Substitutions in a minibinder against the flagellar export chaperone FlgN

The target is the flagellar export chaperone FlgN from Thalassomonas.

Target sequence: MNNVQQGLRGLVNGIKQDIIYYTRFQALLKEQQVAMQRHDSEKLLQVNQRHEKLYQVILAQAKKRKAILLKLGVSADNEGIEKVFNSLNHVSKGRVYELWQQLQQLTLDCQQQNDINGRLLAAQHELLNKLLHPQESGEYAPAMP

Starting binder sequence: MSEEEFKEMAKEMIEELKELEEKSSGEAKEAIKKLIEELEEMLNEGDLIAREAYRIMFRLAYAKIRALIKKLKEELEK

Predicted starting complex, target first:
Amino acid sequence: MNNVQQGLRGLVNGIKQDIIYYTRFQALLKEQQVAMQRHDSEKLLQVNQRHEKLYQVILAQAKKRKAILLKLGVSADNEGIEKVFNSLNHVSKGRVYELWQQLQQLTLDCQQQNDINGRLLAAQHELLNKLLHPQESGEYAPAMP
Amino acid sequence: MSEEEFKEMAKEMIEELKELEEKSSGEAKEAIKKLIEELEEMLNEGDLIAREAYRIMFRLAYAKIRALIKKLKEELEK
């Protein structure tokens, strides 16, 4: 088994794993939205902890992918991945690009859900601050009226 | 968060943190350096899968990071 075949197998397996991880990430983002809408702070804490763990796994997968790409003699970025995929025969290239496109679509779906959640969080935080915090100047000096 | 918004907001934070770093010392300076390095790693990430994860988490952490910057500025004015 040569380094190119071993590297390619590692890349394909990593993409399959990331599809699983990002599917879970999407589910967590949807749970986050529901917990925000219900003002369920206990559930939000649990979801956020799972988010952080999954985020670290996704970053670890990227480190593995970069190491494989460097061993294959290409750049450790999207350009390098595409060079590897474009070097494959027609059948293998089609299979790998299908998985890669599925993963990319999942990341975009997660980004869209995260934008919804971010706007929801910002609106709730701003409203809550206005309702619960009486106006208090950042400075209070006896010489002022 | 769009790619353009991410780049703009992260670069702005890095510049603010670099200014604070120059005025800071000790543990605060080292903590600021590490945060700058983390933000620069996010901006230089060329792996699209990792970059999307960075953008998601950056949006979620943005308010906390801004609050930290505000605290650091207040302490340096003392």

All structures and effects described here are computational predictions, evaluated at the binding interface, and none has been measured.

The first mutant makes the substitution E52A in the starting binder, the initial baseline. Binder E52, in helix 3, rests against target T107 and hydrogen-bonds to Q111. The model predicts that E52A strengthens the interface. A52 contacts target Y22, T107 and Q111, suggesting that a small nonpolar group fits here better than a carboxylate, which is costly to remove from water. This mutant becomes the baseline.

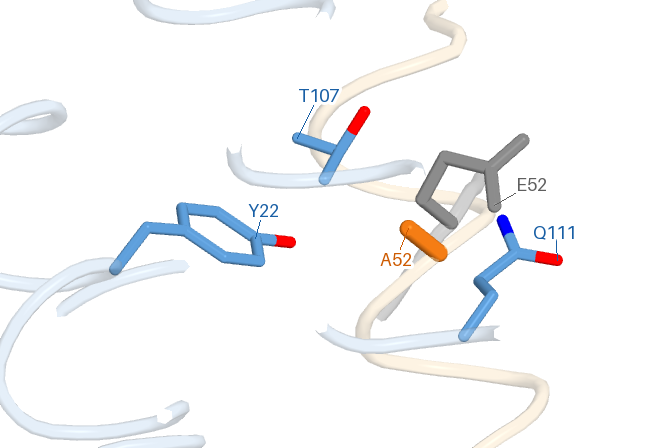
E52A, with the old side chain in gray, the new one in orange, and target Y22, T107 and Q111 in blue. These views use one predicted model apiece and draw its polar contacts as dashes; the discussion ignores those that don't recur across predictions.

In M9V+E45R+A53Y+I56M, binder M9 has no stable partner, E45 forms a salt bridge with target K66, A53 meets target Y22 and Y55, and I56 touches target F25, L29, C110 and N114. The computed verdict is reduced binding. Y53 reaches target Y55, I58 and L59, but the salt bridge disappears and the binder shifts. Crowding by tyrosine and the charge reversal are both plausible causes.

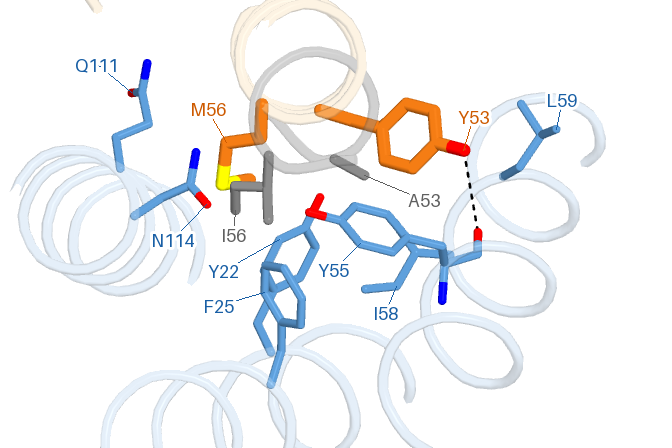
I56M and A53Y with target F25, Y55, I58, L59 and N114.

L60Q replaces a helix 3 leucine lying against target H51. Once it is in the sequence, affinity is predicted to be higher. Q60 hydrogen-bonds to target Q32 and N114, and the backbone of binder I56 also bonds to N114. The glutamine amide probably satisfies polar groups that leucine cannot. L60Q joins E52A in the baseline.

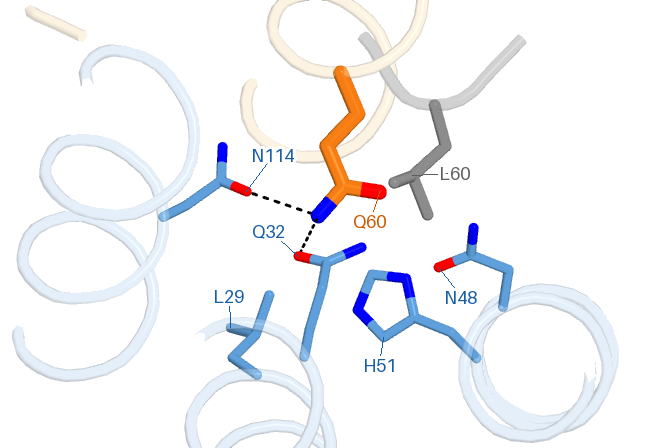
L60Q with target Q32, H51 and N114.

A63L enlarges a helix 3 residue that has no regular contact with the target. The model indicates that A63L leaves the interface about as strong as before. L63 touches target L121, A122 and H125, but this extra packing brings no clear benefit, and the substitution is not adopted here.

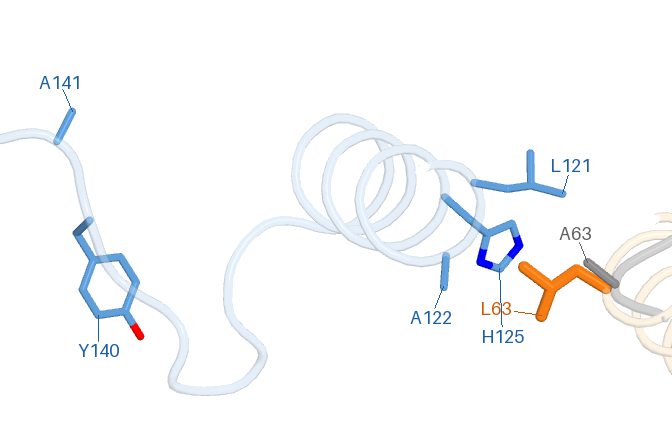
A63L with target L121, A122 and H125.

Q60T shortens the binder side chain that bonds to target Q32 and N114. The predicted verdict on Q60T is reduced binding. T60 finds no lasting partner, and the salt bridge from binder R59 to target D115 also goes. Threonine is polar but apparently too short to reach the two amides.

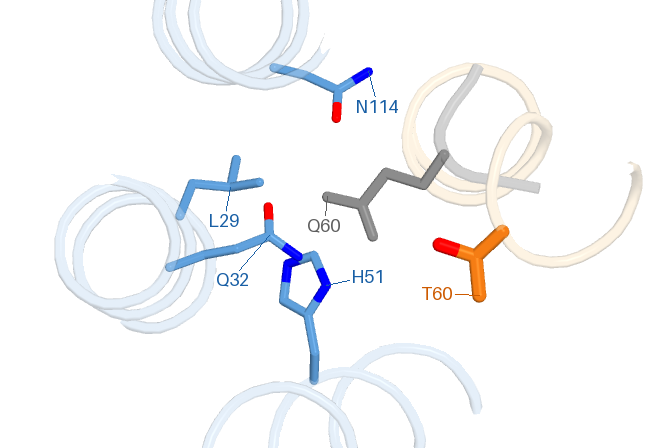
Q60T with target Q32, H51 and N114.

G46Y+L48N+A53T+R59F alters binder G46 and L48, which contact target N78, along with A53, beside target Y22 and Y55, and R59, paired with target D115. With these in the sequence, affinity is expected to be lower. N48 hydrogen-bonds to target N78 and Y46 lies along target A62, K63 and K66, but the binder moves, losing its salt bridges to K66 and D115. These losses may outweigh the gains.

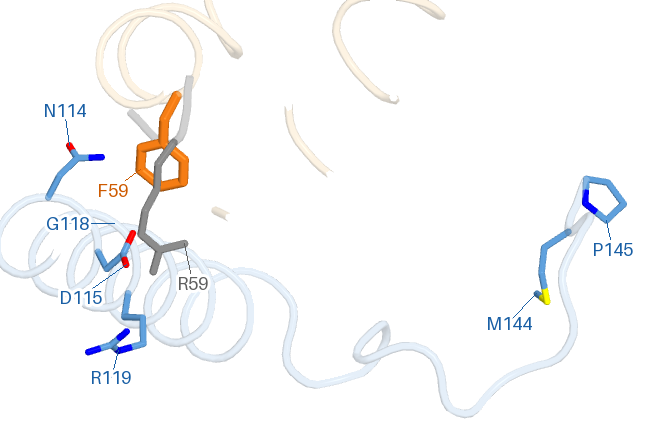
R59F with target D115, G118 and R119.

A67G removes a helix 3 methyl group that makes no consistent target contact. According to the model, A67G leaves the interface intact. G67 is equally unengaged, which probably explains the lack of effect, and the baseline keeps alanine.

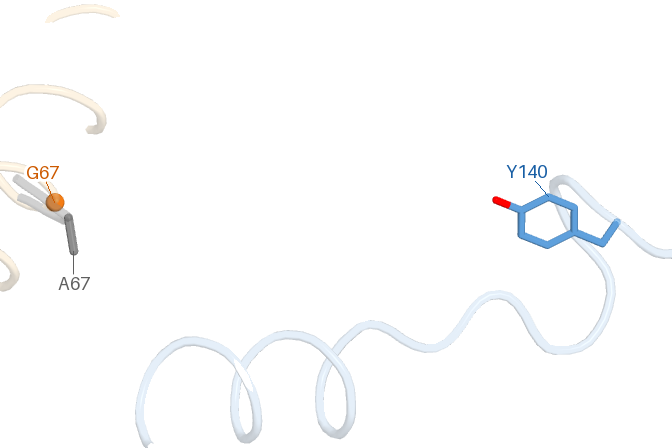
A67G with target Y140.

M57F+R59K+Y62W+A63I changes binder M57, against target H51 and Y55, R59, against target D115 and G118, and the unengaged Y62 and A63. The modelled verdict is reduced binding. F57 retains target Y55, W62 has no stable partner, and I63 and K59 only graze the target. Loss of the D115 salt bridge is a likely contributor, even though lysine preserves the charge.

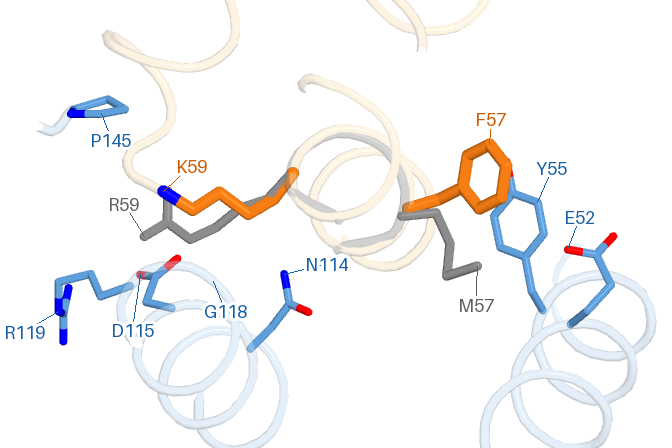
R59K and M57F with target Y55, D115 and G118.

Q60Y puts an aromatic ring in place of the binder amide that links target Q32 and N114. Once Q60Y is present, predicted affinity is lower. Y60 leans on target N48 and makes neither hydrogen bond, suggesting that its rigid ring cannot put a polar group where glutamine does.

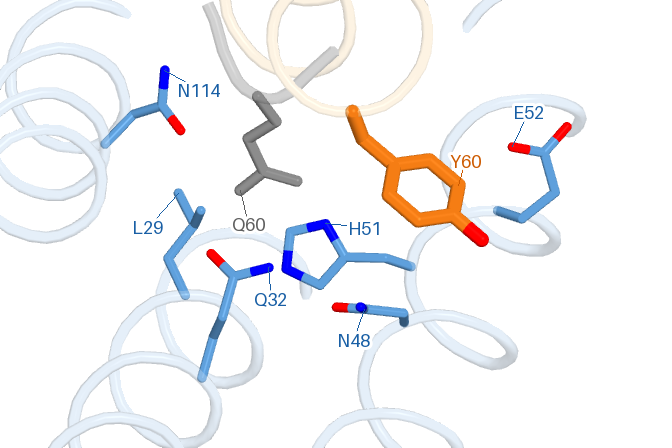
Q60Y with target Q32, N48 and N114.

K70E reverses the charge of a helix 3 residue with no persistent target contact. The model predicts that K70E leaves interface strength essentially unchanged. E70 also lacks a partner, so charge seems to matter little here. The baseline retains K70.

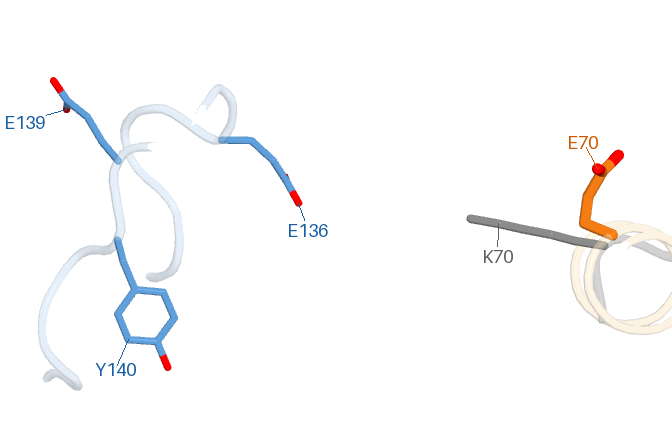
K70E with target E136, E139 and Y140.

In E38I+Y54H+A63L+K71R, only binder Y54 starts with stable contacts, to target Y55 and L59. The computed verdict is improved binding. H54 keeps both contacts and adds a hydrogen bond to target Y55, L63 meets target A122 and H125, and I38 and R71 stay unengaged. Since A63L alone is neutral, the new bond is a reasonable explanation, although Y54H is not isolated. All four substitutions enter the baseline.

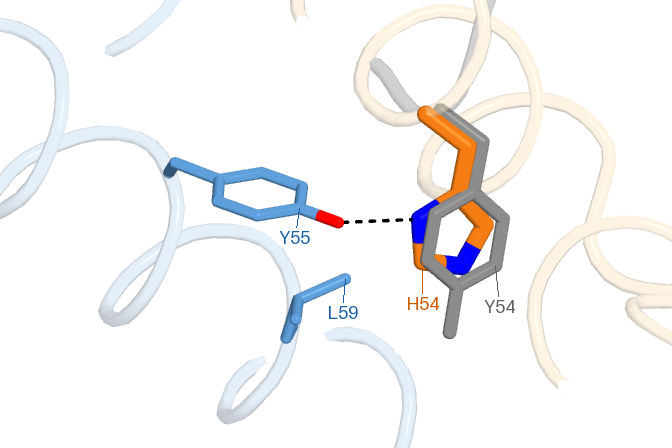
Y54H with target Y55 and L59.

I49M changes a residue near the start of binder helix 3 that sits among target D18, Y22, R65, W100 and L103. With I49M in the sequence, affinity is expected to stay about the same. M49 trades packing against target D18 and Y22 for Q104 while keeping its backbone hydrogen bond to Y22. The pocket appears to tolerate another hydrophobic shape, and the baseline stands.

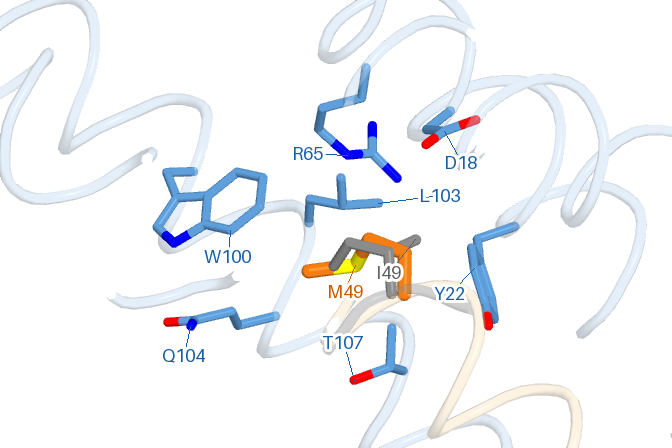
I49M with target Y22, W100, L103 and Q104.

I49V trims one carbon from the same binder isoleucine in that pocket. The model says I49V leaves the interface intact. V49 still reaches target D18, Y22, R65, W100 and L103, so a smaller branched side chain seems sufficient. The baseline keeps I49.

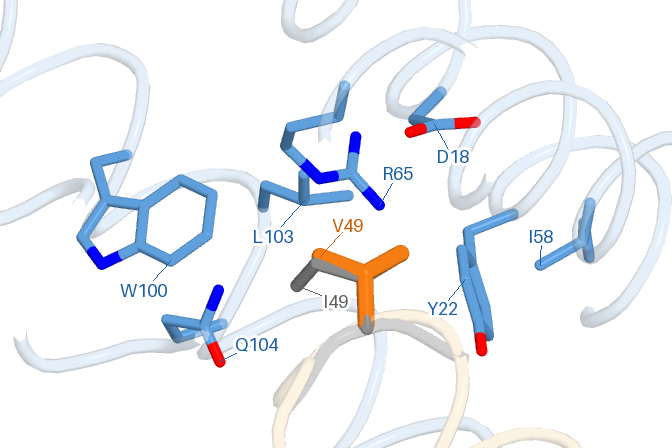
I49V with target D18, Y22, R65, W100 and L103.

I49A+R55E+M57K+L63Q alters that pocket residue together with binder R55, bonded to target Q111, M57, on target Y55, and L63, on target A122 and H125. The predicted verdict is reduced binding. A49 keeps only its backbone bond to target Y22, and Q63 moves to target G118. E55 still bonds to target Q111 and K57 gains a salt bridge with target E52, but these apparently cannot offset the lost hydrophobic packing.

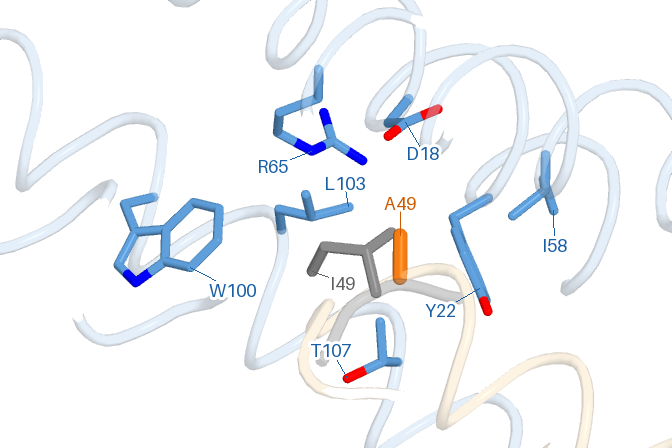
I49A with target Y22, R65, W100 and L103.

E5N+M9N+R55F+L63S replaces binder E5 and M9, which touch target P145 from helix 1, R55, bonded to target Q111, and L63, next to target A122 and H125. Once these are in place, computed affinity is lower. N9 contacts target M144 and P145, but N5 only brushes P145, F55 meets target Q111 without a hydrogen bond, and S63 disengages. Several small losses may add up.

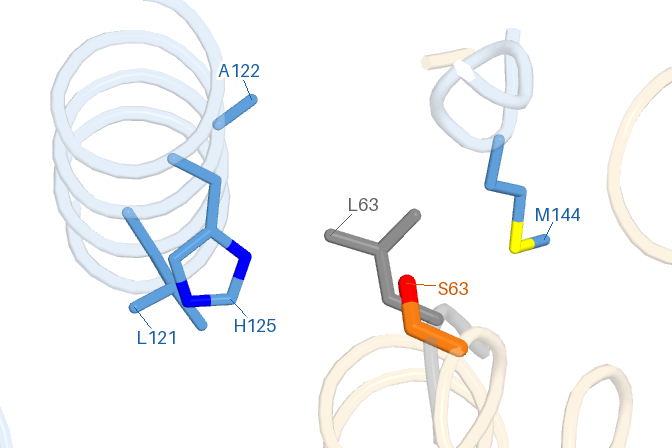
L63S with target L121, A122 and H125.

In E5I+M42A+A52P+Q60M, binder E5 contacts target P145, M42 skims target Y55, A52 rests on target T107, and Q60 bonds to target Q32 and N114. The model predicts that the combination weakens the interface. I5 and A42 lose contact, P52 touches target T107 and Q111, and M60 turns to target N48 and H51. The missing glutamine bonds and a proline within helix 3 could both contribute.

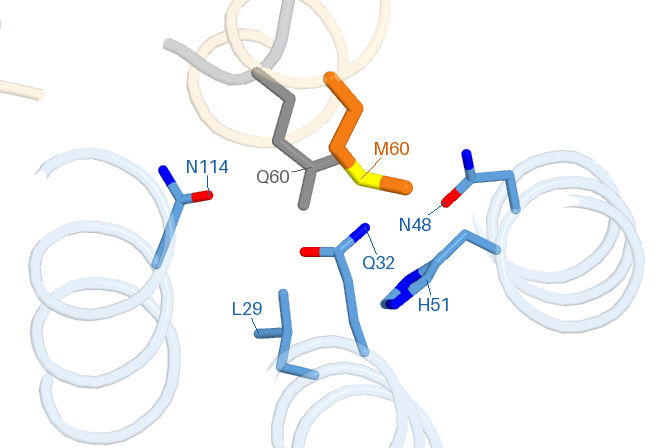
Q60M with target Q32, N48, H51 and N114.

D47G+I49L+A52S+Y62V changes binder D47, salt-bridged to target R65, the pocket residue I49, A52 on target T107, and Y62 on target M144. The computed verdict is greatly reduced binding. The binder can no longer be placed reliably, so no contacts are available to explain the result. Removing a salt bridge while altering two nearby packing residues may undermine this end of the helix.

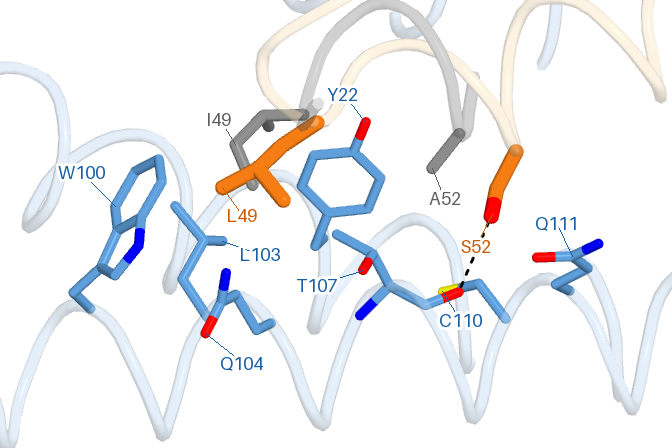
I49L and A52S with target Y22, W100, L103 and T107.

E5P+A50L+Y62F+L63M alters binder E5 and Y62, against target P145 and M144 respectively, A50, loosely near target I58, L59 and A62, and L63, against target A122 and H125. With these substitutions, affinity is predicted to be lower. P5 and F62 keep their partners, L50 meets target L59 and A62, and M63 meets target H125 and Y140. Binder H54 loses target L59 and binder I56 loses its backbone bond to target N114, but the contacts give no clear cause.

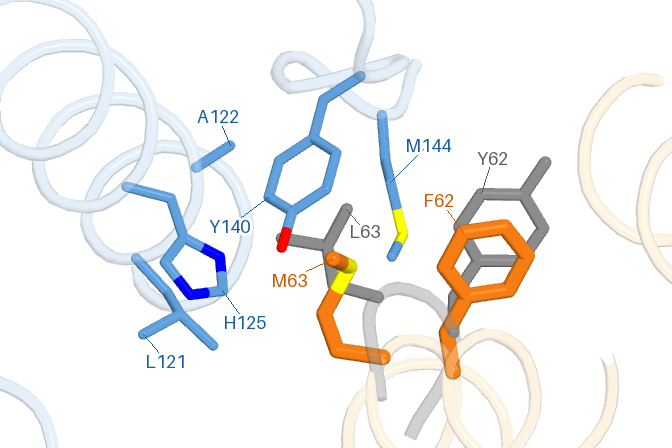
L63M and Y62F with target H125, Y140 and M144.

M42P+A50I+A53I+M57D replaces binder M42 and A50, both in marginal contact, A53, beside target Y22 and Y55, and M57, also on target Y55. The model predicts that this set severely weakens the interface. I50 contacts target I58, L59 and A62, and I53 contacts target Y22, F25, Y55 and I58, while binder H54 loses its packing against Y55 and L59. Crowding, the charged D57 against target Y55 and a proline in binder helix 2 are all possible causes.

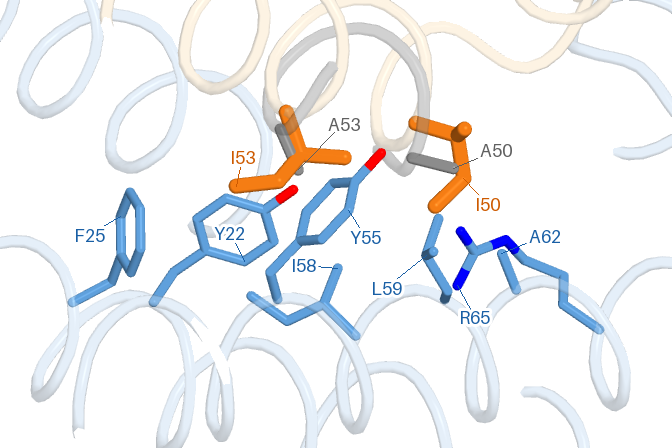
A53I and A50I with target Y22, Y55, I58 and L59.

The best design overall carries E38I+E52A+Y54H+L60Q+A63L+K71R. It is predicted to bind far better than the starting binder, and its interface is modelled with confidence.

Final binder sequence: MSEEEFKEMAKEMIEELKELEEKSSGEAKEAIKKLIEILEEMLNEGDLIARAAHRIMFRQAYLKIRALIKRLKEELEK

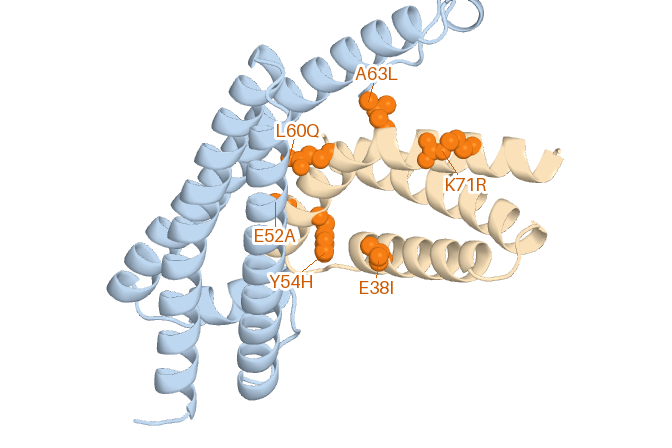
The final complex, with the target in pale blue, the binder in pale orange, and side chains that differ from the start as orange spheres.

Against FlgN, the predictions favor an interface carried by binder helix 3 and the loop before it. Binder position 49 suits a hydrophobic side chain, with isoleucine, valine and methionine about equal beside target W100 and L103, while I56 supplies packing against target F25 and C110. The clearest preferences come from single substitutions: alanine over glutamate at binder position 52, and glutamine over leucine, threonine or tyrosine at position 60, where it reaches target Q32 and N114. Less direct evidence from combined substitutions supports alanine at binder positions 50 and 53, histidine at 54, and methionine at 57. It also supports keeping the salt bridges from binder E45, D47 and R59 to target K66, R65 and D115, respectively.

The predictions disfavor replacing binder Q60, as well as combinations that break these salt bridges, shrink position 49 to alanine, add bulk at 50 or 53, or put proline into a helix. The single substitutions at binder positions 63, 67 and 70 make little predicted difference, so added contact alone does not ensure a better design.